Client: The surface my nanobody covers is mostly a sheet of strands, with adjoining loops, on a TriTu family immunity protein from Myxococcaceae.

The target is: MRTGILEAFHRWFSECGARLASPGVSIEFREVTNGDPRSARIDLESDSKLGRATVWETGLCDLELLDVETQEPLLYRHHEQLTPARLAAVLDEFAGHFGHPA

The starting nanobody is: EVQLVESGGGLVQPGGSLRLSCAASGYTFSLQNMGWYRQAPGKGREFVAAIRYNGRTYYADSVKGRFTISRDNSKNTVYLQMNSLRAEDTAVYYCAASTEDSIIPKYWGQGTQVTVSS

Here is the predicted structure of the unmutated complex.
């Protein structure tokens, strides 16, 4: 039995999303269920950065990060053929742009 | 396909006000974030203001407190109210919009000239 990539994304958000919803960081998770292929996304926003991670059921993922004040791209990455484990690692790294220092 | 058309530019004295409009047409329910950029002669295009689908607004530091962006979803139109205008606000103002696919602007208008001169 194989866990779907969108299910893995949903699980990642439910397990990790609460830690990202800290003072100064807003988070929104949304699904697009009537699309083909289906997709889901998380939007992150802080005082300095706007971020979006989009995951399609086909295993594609786009990561985008913008500077709030200039609207210049800070990061764009495209991933293909992601597994659930690889997706989690990619999302953890991306969310690190919005986490507090360790 | 989406087209953006700006209007409301013109000549105004320092300290004056203008209201820019950007009307979107076409496949407009795909639009998410809309905003304004400007380009003065001989300079690069710079960000002015943006409004997201959730109503949150952002402003360049140079216009905070003087400019207000707003959106009327029933008319597919975004507005930029510009108050306390200064000579350095002189530029061509461009409307820009992004879609569900990317947070980076995909569509751009042709621009409207704003000139602040006494």
């Amino acid at each position: 039995m194989r866990t779907g990539i969108l299910e893995a994304f949903h699980r990642w958000f439910s397990e990790c999303g609460a830690r990202l919803a800290s003072p100064g960081v807003s988070i929104e998770f949304r699904e697009v269920t009537n699309g083909d292929p289906r997709s889901a996304r998380i939007d992150l926003e802080s005082d300095s950065k706007l971020g979006r991670a989009t995951v399609w059921e086909t295993g594609l993922c786009d990561l985008e990060l913008l500077d709030v004040e200039t609207q210049e791209p800070l990061l764009y990455r495209h991933h293909e053929q992601l597994t659930p484990a690889r997706l989690a690692a990619v999302l953890d790294e991306f969310a690190g742009h919005f986490g507090h220092p360790a | 396909e989406v087209q953006l058309v700006e209007s409301g530019g013109g000549l105004v004295q320092p300290g004056g006000s203008l209201r820019l409009s950007c009307a979107a047409s076409g496949y407009t329910f795909s639009l998410q974030n809309m905003g304004w950029y400007r380009q003065a002669p001989g300079k690069g295009r710079e960000f002015v203001a943006a409004i997201r689908y959730n109503g949150r607004t952002y402003y360049a530091d140079s216009v905070k407190g003087r400019f207000t962006i707003s959106r009327d979803n029933s008319k597919n139109t975004v507005y930029l109210q510009m108050n306390s205008l200064r000579a350095e606000d002189t530029a061509v103002y461009y409307c820009a919009a992004s879609t569900e696919d990317s947070i980076i602007p995909k569509y751009w208008g042709q621009g409207t000239q704003v000139t602040v001169s006494s």

Consultant: The structures and verdicts here come from prediction, not from an assay. Numbering is sequential along each chain, with no antibody scheme. Every change is in the binder, and each variant is made from and compared with the best design so far.

Client: What happens with p.Arg56Ala in CDR2 and p.Ile103Phe in CDR3?

Consultant: That variant is predicted to bind more weakly, and it has no reliable placement. Alanine cannot make Arg56's salt bridge to target Glu45, and the ring may crowd Ile103's seat among target Leu50, Gly51, Arg52, Glu64 and Leu66. Either could be responsible.

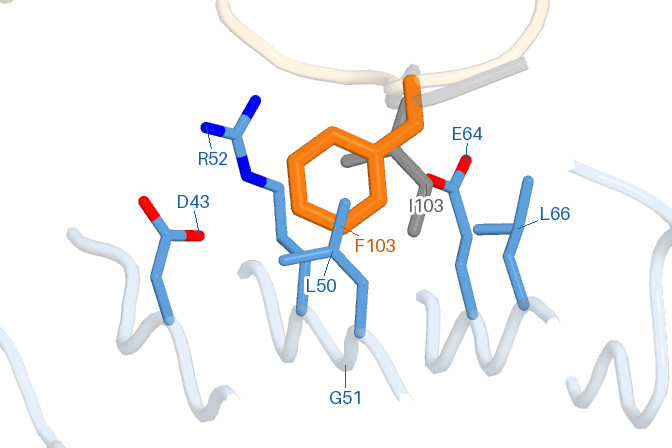
The p.Ile103Phe change near target Leu50, Gly51 and Leu66, with the old side chain gray, the new one orange and target residues blue. Here and below, any dashes link polar atoms that lie close in one sampled model; some don't hold up in repeat predictions, and the text doesn't count them.

Client: How about p.Asn33Asp in CDR1 with p.Ser102Tyr in CDR3?

Consultant: The calculation favors the pair, and both carry forward. Ser102 hydrogen-bonds to target Glu64, whereas tyrosine lies against target Trp56, Asp62 and Glu64 and hydrogen-bonds to Asp62. Asn33 has no lasting contact, while aspartate just reaches the oppositely charged target Arg52. Their contributions cannot be separated.

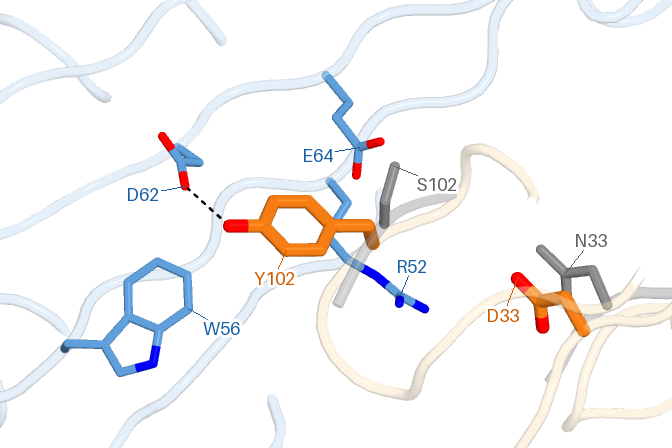
The p.Ser102Tyr and p.Asn33Asp changes with target Arg52, Trp56, Asp62 and Glu64.

Client: And p.Arg52Lys in CDR2 with p.Tyr102Phe?

Consultant: Predicted binding is far weaker, and the model cannot settle on a complex. Binder Arg52 forms salt bridges with target Asp43 and Glu45, which lysine's smaller charged tip may struggle to span. Phenylalanine also lacks the hydroxyl to bond with target Asp62, so there are two suspects.

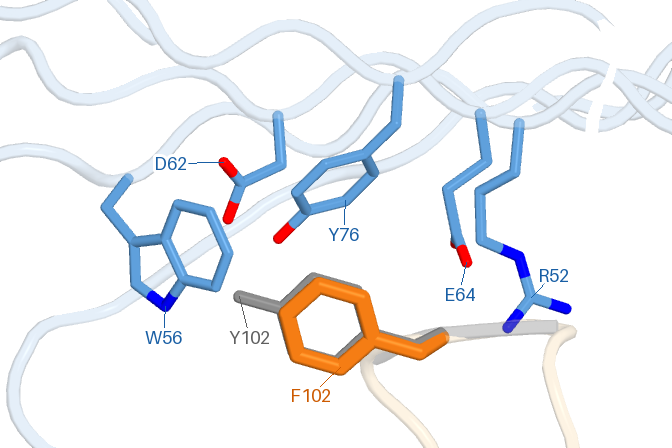
The p.Tyr102Phe change with target Trp56, Asp62 and Glu64.

Client: What about p.Arg52Leu with p.Tyr102Ser?

Consultant: This is strongly disfavored by the calculation, with no dependable arrangement. Leucine offers no charge to target Asp43 and Glu45, and serine gives up the ring against target Trp56. The starting design docks with Ser102, so I suspect the missing arginine, though it is not isolated.

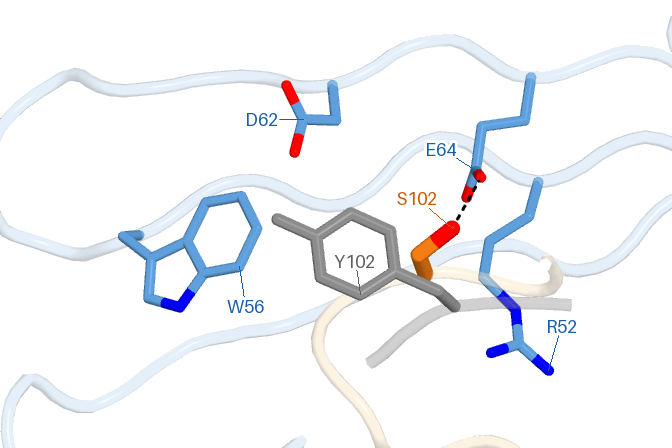
The p.Tyr102Ser change with target Trp56, Asp62 and Glu64.

Client: What does p.Glu100Asp do in CDR3?

Consultant: Predicted binding is about the same, so Glu100 stays. Both acids rest on target Val32 and make backbone hydrogen bonds to target Arg41 and Arg52. Aspartate adds salt bridges to target Arg30 and Arg41, yet attractive charge pairs on an exposed surface need not bring a net gain.

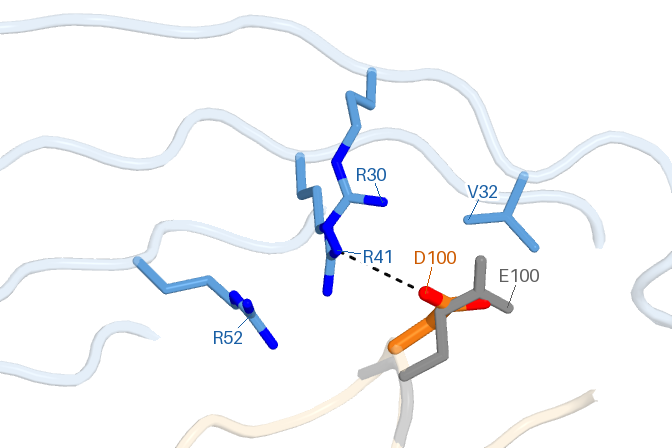
The p.Glu100Asp change with target Arg30, Val32 and Arg41.

Client: And p.Ile103Phe alone?

Consultant: It is predicted to bind much more weakly, and no trustworthy complex emerges. Isoleucine nestles between target Leu50 and Leu66, over Gly51, while its backbone bonds to target Glu64. I infer that this hydrophobic spot suits a compact, branched side chain and has little room for a ring.

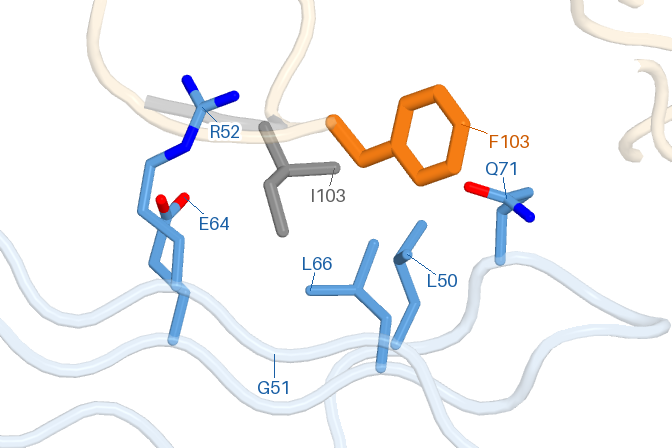
The p.Ile103Phe variant laid onto the earlier design's pose, near target Leu50, Gly51 and Leu66.

Client: How does p.Tyr53Lys fare in CDR2?

Consultant: The calculation strongly disfavors it and leaves its position uncertain. Tyr53 hydrogen-bonds to target Glu28 and Asp43 and leans on them and on target Arg30. Lysine might seem suited to those acids, but it loses the flat ring and could bring positive charge close to Arg30.

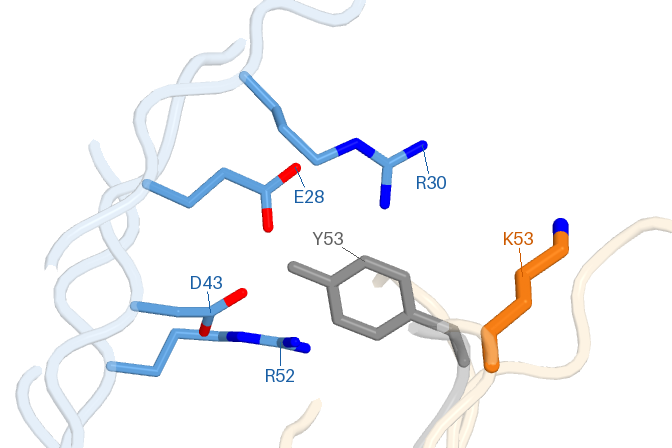
The p.Tyr53Lys variant laid onto the earlier design's pose, near target Glu28, Arg30 and Asp43.

Client: And p.Tyr53Ser?

Consultant: Predicted binding is far weaker here too, without a credible docking. Serine keeps a hydroxyl, but it is probably too short to reach target Glu28 and Asp43 as tyrosine does, or to cover target Arg30.

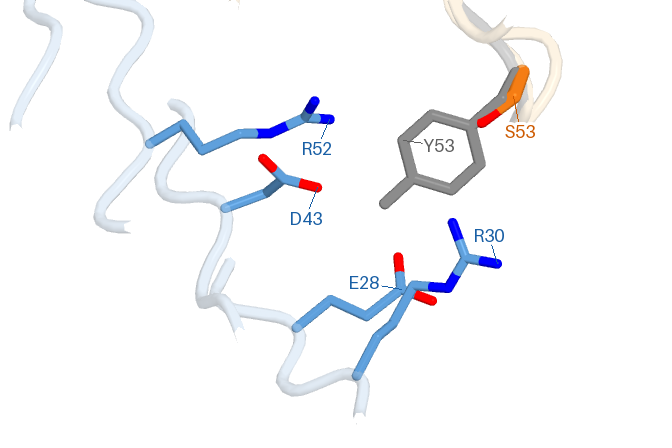
The p.Tyr53Ser variant laid onto the earlier design's pose, near target Glu28, Arg30 and Asp43.

Client: What comes of p.Tyr102Leu with p.Ile103Tyr?

Consultant: The pair is heavily disfavored by the calculation, and its placement is unresolved. Leucine cannot hydrogen-bond to target Asp62, and tyrosine brings a ring to the spot by target Leu50 and Leu66. That echoes the phenylalanine result at 103, although both changes may contribute.

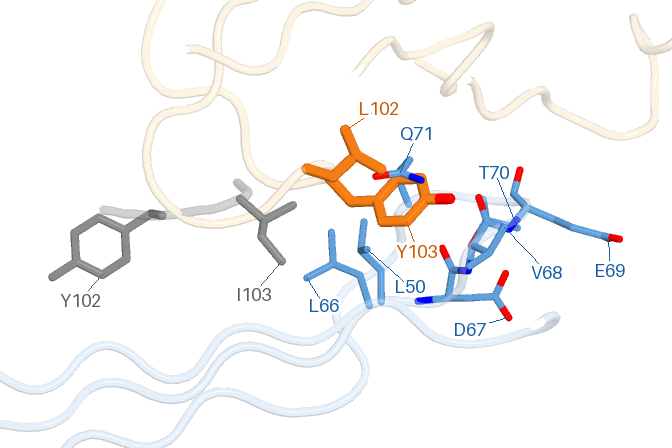
The p.Ile103Tyr and p.Tyr102Leu variant laid onto the earlier design's pose, near target Leu50 and Leu66.

Client: What about p.Glu100Gln?

Consultant: This is predicted to bind much more tightly and becomes the best design so far. Glutamine keeps the contact with target Val32 and the backbone bond to target Arg41, loses the one to target Arg52, and gains a hydrogen bond to target Asn34. Binder Asn54 also bonds to target Glu45. A neutral amide can both donate and accept hydrogen bonds and is cheaper to pull out of water, which may explain its advantage over either acid.

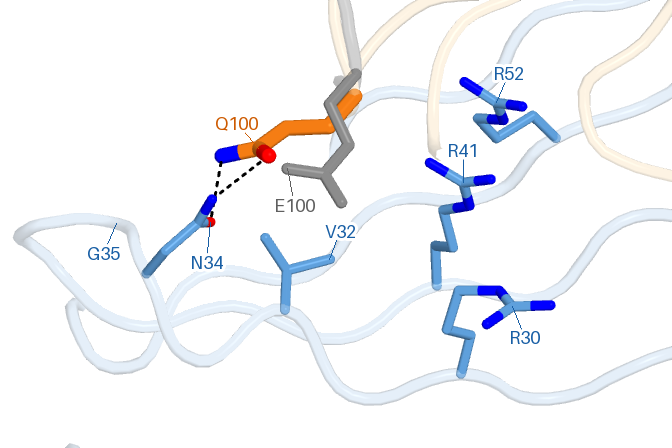
The p.Glu100Gln change with target Val32, Asn34 and Arg41.

Client: And next door, p.Asp101Gln?

Consultant: The calculation favors it, so it is kept. Both residues touch target Trp56 and make a backbone bond to target Thr54, but glutamine also rests against Thr54. Binder Gln100 now hydrogen-bonds to target Thr33, while binder Leu31 leaves target Arg30. The longer, neutral side chain plausibly seats this stretch of CDR3 better.

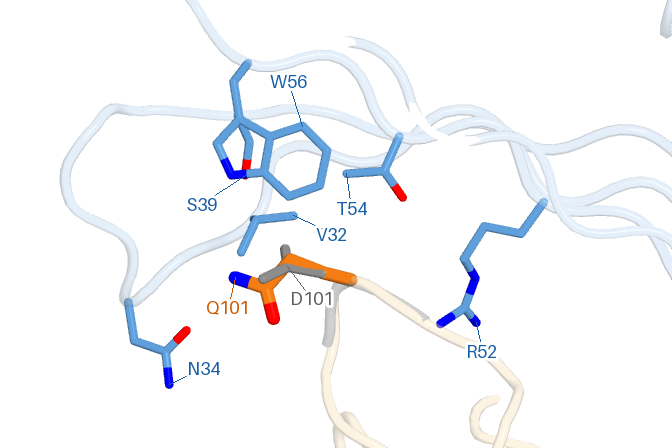
The p.Asp101Gln change with target Thr54 and Trp56.

Client: How do p.Thr99Ser and p.Tyr102Ser fare together in CDR3?

Consultant: They are predicted to bind more weakly. Position 99 keeps its backbone bond to target Arg52. Ser102 hydrogen-bonds to target Glu64 but gives up the ring's packing and the bond to target Asp62, and binder Ile103 slips off target Gly51. The contacts point toward the lost tyrosine, without clearing the other change.

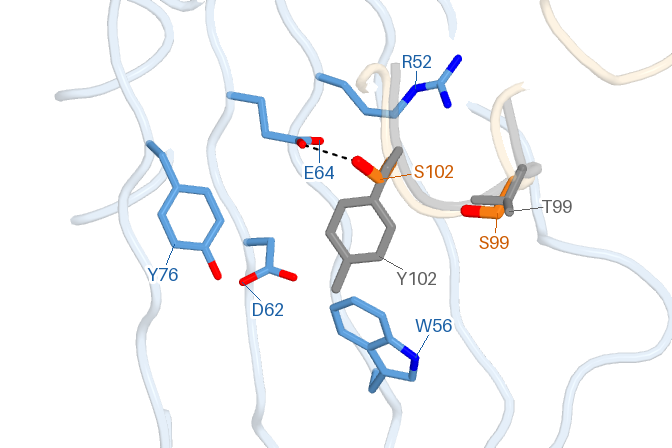
The p.Tyr102Ser and p.Thr99Ser changes with target Arg52, Trp56, Asp62 and Glu64.

Client: And p.Tyr59Asn in CDR2 with p.Tyr102Ile?

Consultant: Predicted binding is much weaker. Either residue at 59 only grazes target Glu69. Ile102 still meets target Asp62 and Glu64, but loses target Trp56 and the hydrogen bonds to target Asp62 and Arg52. Binder Ile103 and Ile104 also lose hydrophobic contacts. A branched residue at 102 may unsettle the loop, though an effect of Asn59 remains possible.

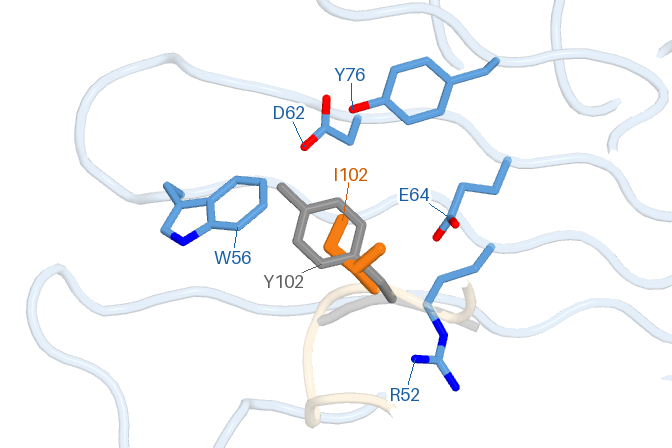
The p.Tyr102Ile change with target Arg52, Trp56, Asp62 and Glu64.

Client: What does p.Tyr53Phe do?

Consultant: The calculation rates it about level, so tyrosine stays. The hydrogen bonds to target Glu28 and Asp43 disappear, while the ring still lies against target Arg30 and Asp43. Alongside lysine and serine, this suggests that the ring matters more than the hydroxyl.

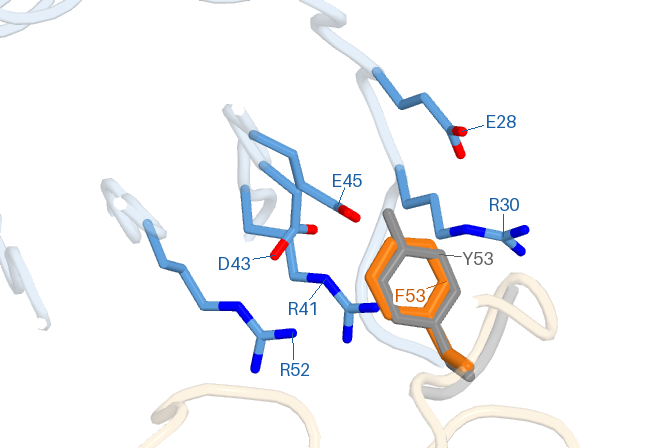
The p.Tyr53Phe change with target Glu28, Arg30 and Asp43.

Client: How about p.Gln101Thr?

Consultant: It is predicted to bind more weakly. Threonine keeps the same contacts with target Thr54 and Trp56, but binder Tyr102 loses touch with Trp56. A short, branched residue may shift its neighbor, though the contacts explain this only partly.

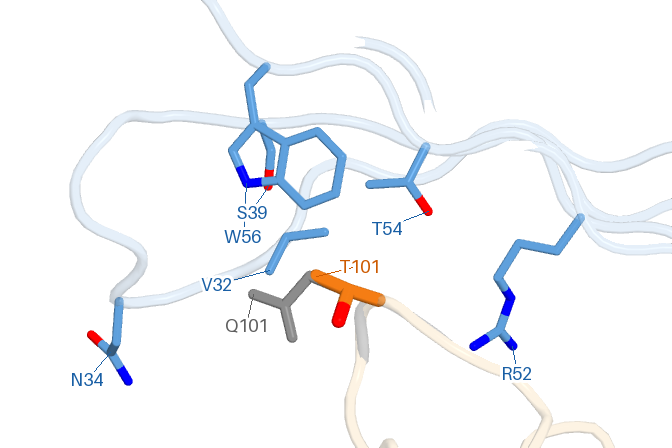
The p.Gln101Thr change with target Thr54 and Trp56.

Client: And p.Gln100Glu with p.Tyr102Gln?

Consultant: That combination is disfavored by the calculation. Glu100 keeps glutamine's contacts but restores the charge. Gln102 still hydrogen-bonds to target Asp62, yet loses target Trp56 and the backbone bond to target Arg52. Binder Asp33 also loses its salt bridge to that arginine. Both the returning acid and the missing ring could matter.

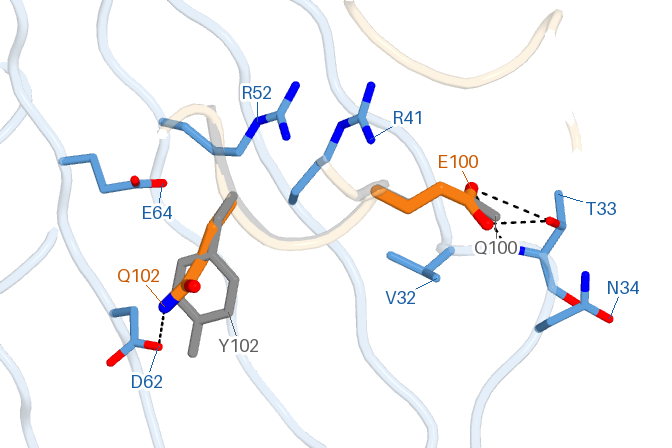
The p.Gln100Glu and p.Tyr102Gln changes with target Thr33, Arg52 and Asp62.

Client: What happens with p.Tyr53Gly?

Consultant: Predicted binding is weaker. Glycine keeps none of the contacts with target Glu28, Arg30 and Asp43, and binder Asn54 loses its bond to target Glu45. That again suggests a role for the ring. The contacts do not explain why the penalty is milder than serine's, but the parent designs differ.

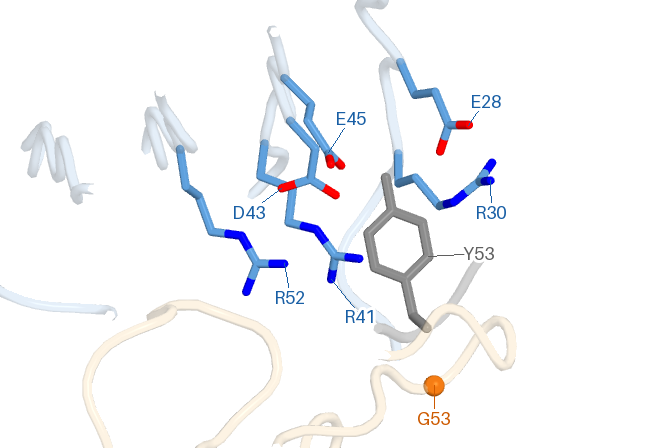
The p.Tyr53Gly change with target Glu28, Arg30 and Asp43.

Client: Which design comes out best overall?

Consultant: The one carrying p.Asn33Asp, p.Glu100Gln, p.Asp101Gln and p.Ser102Tyr. It is predicted to bind far more tightly than the starting nanobody, with a confidently modelled interface.

Its sequence is: EVQLVESGGGLVQPGGSLRLSCAASGYTFSLQDMGWYRQAPGKGREFVAAIRYNGRTYYADSVKGRFTISRDNSKNTVYLQMNSLRAEDTAVYYCAASTQQYIIPKYWGQGTQVTVSS

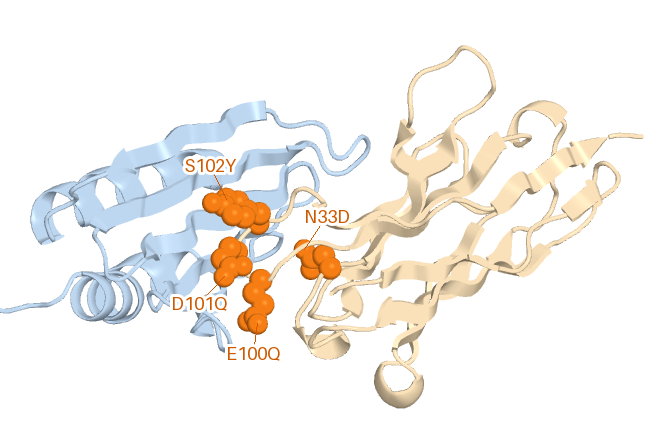
The whole final complex, with the target pale blue, the binder pale orange and side chains that differ from the start as orange spheres.

Client: So what does this target want from a binder?

Consultant: The predictions favor a CDR3 that hydrogen-bonds through its backbone to the target's strands, with neutral glutamines at 100 and 101, by the target's Val32 loop and Trp56 respectively. They favor tyrosine at 102, covering target Trp56 and bonding to Asp62, although it never changes alone, and compact isoleucine at 103 between target Leu50 and Leu66.

In CDR2, they favor an aromatic ring at 53 against target Arg30, with the hydroxyl optional. The favored design also keeps binder Arg52 and Arg56 facing the target's Asp43 and Glu45 patch, and binder Asp33 paired with target Arg52, though the evidence for these comes from paired changes.

The calculation argues against rings at 103, small or positively charged residues at 53, acids at 100 and 101, and threonine at 101. Extra salt bridges alone are no guarantee of tighter predicted binding.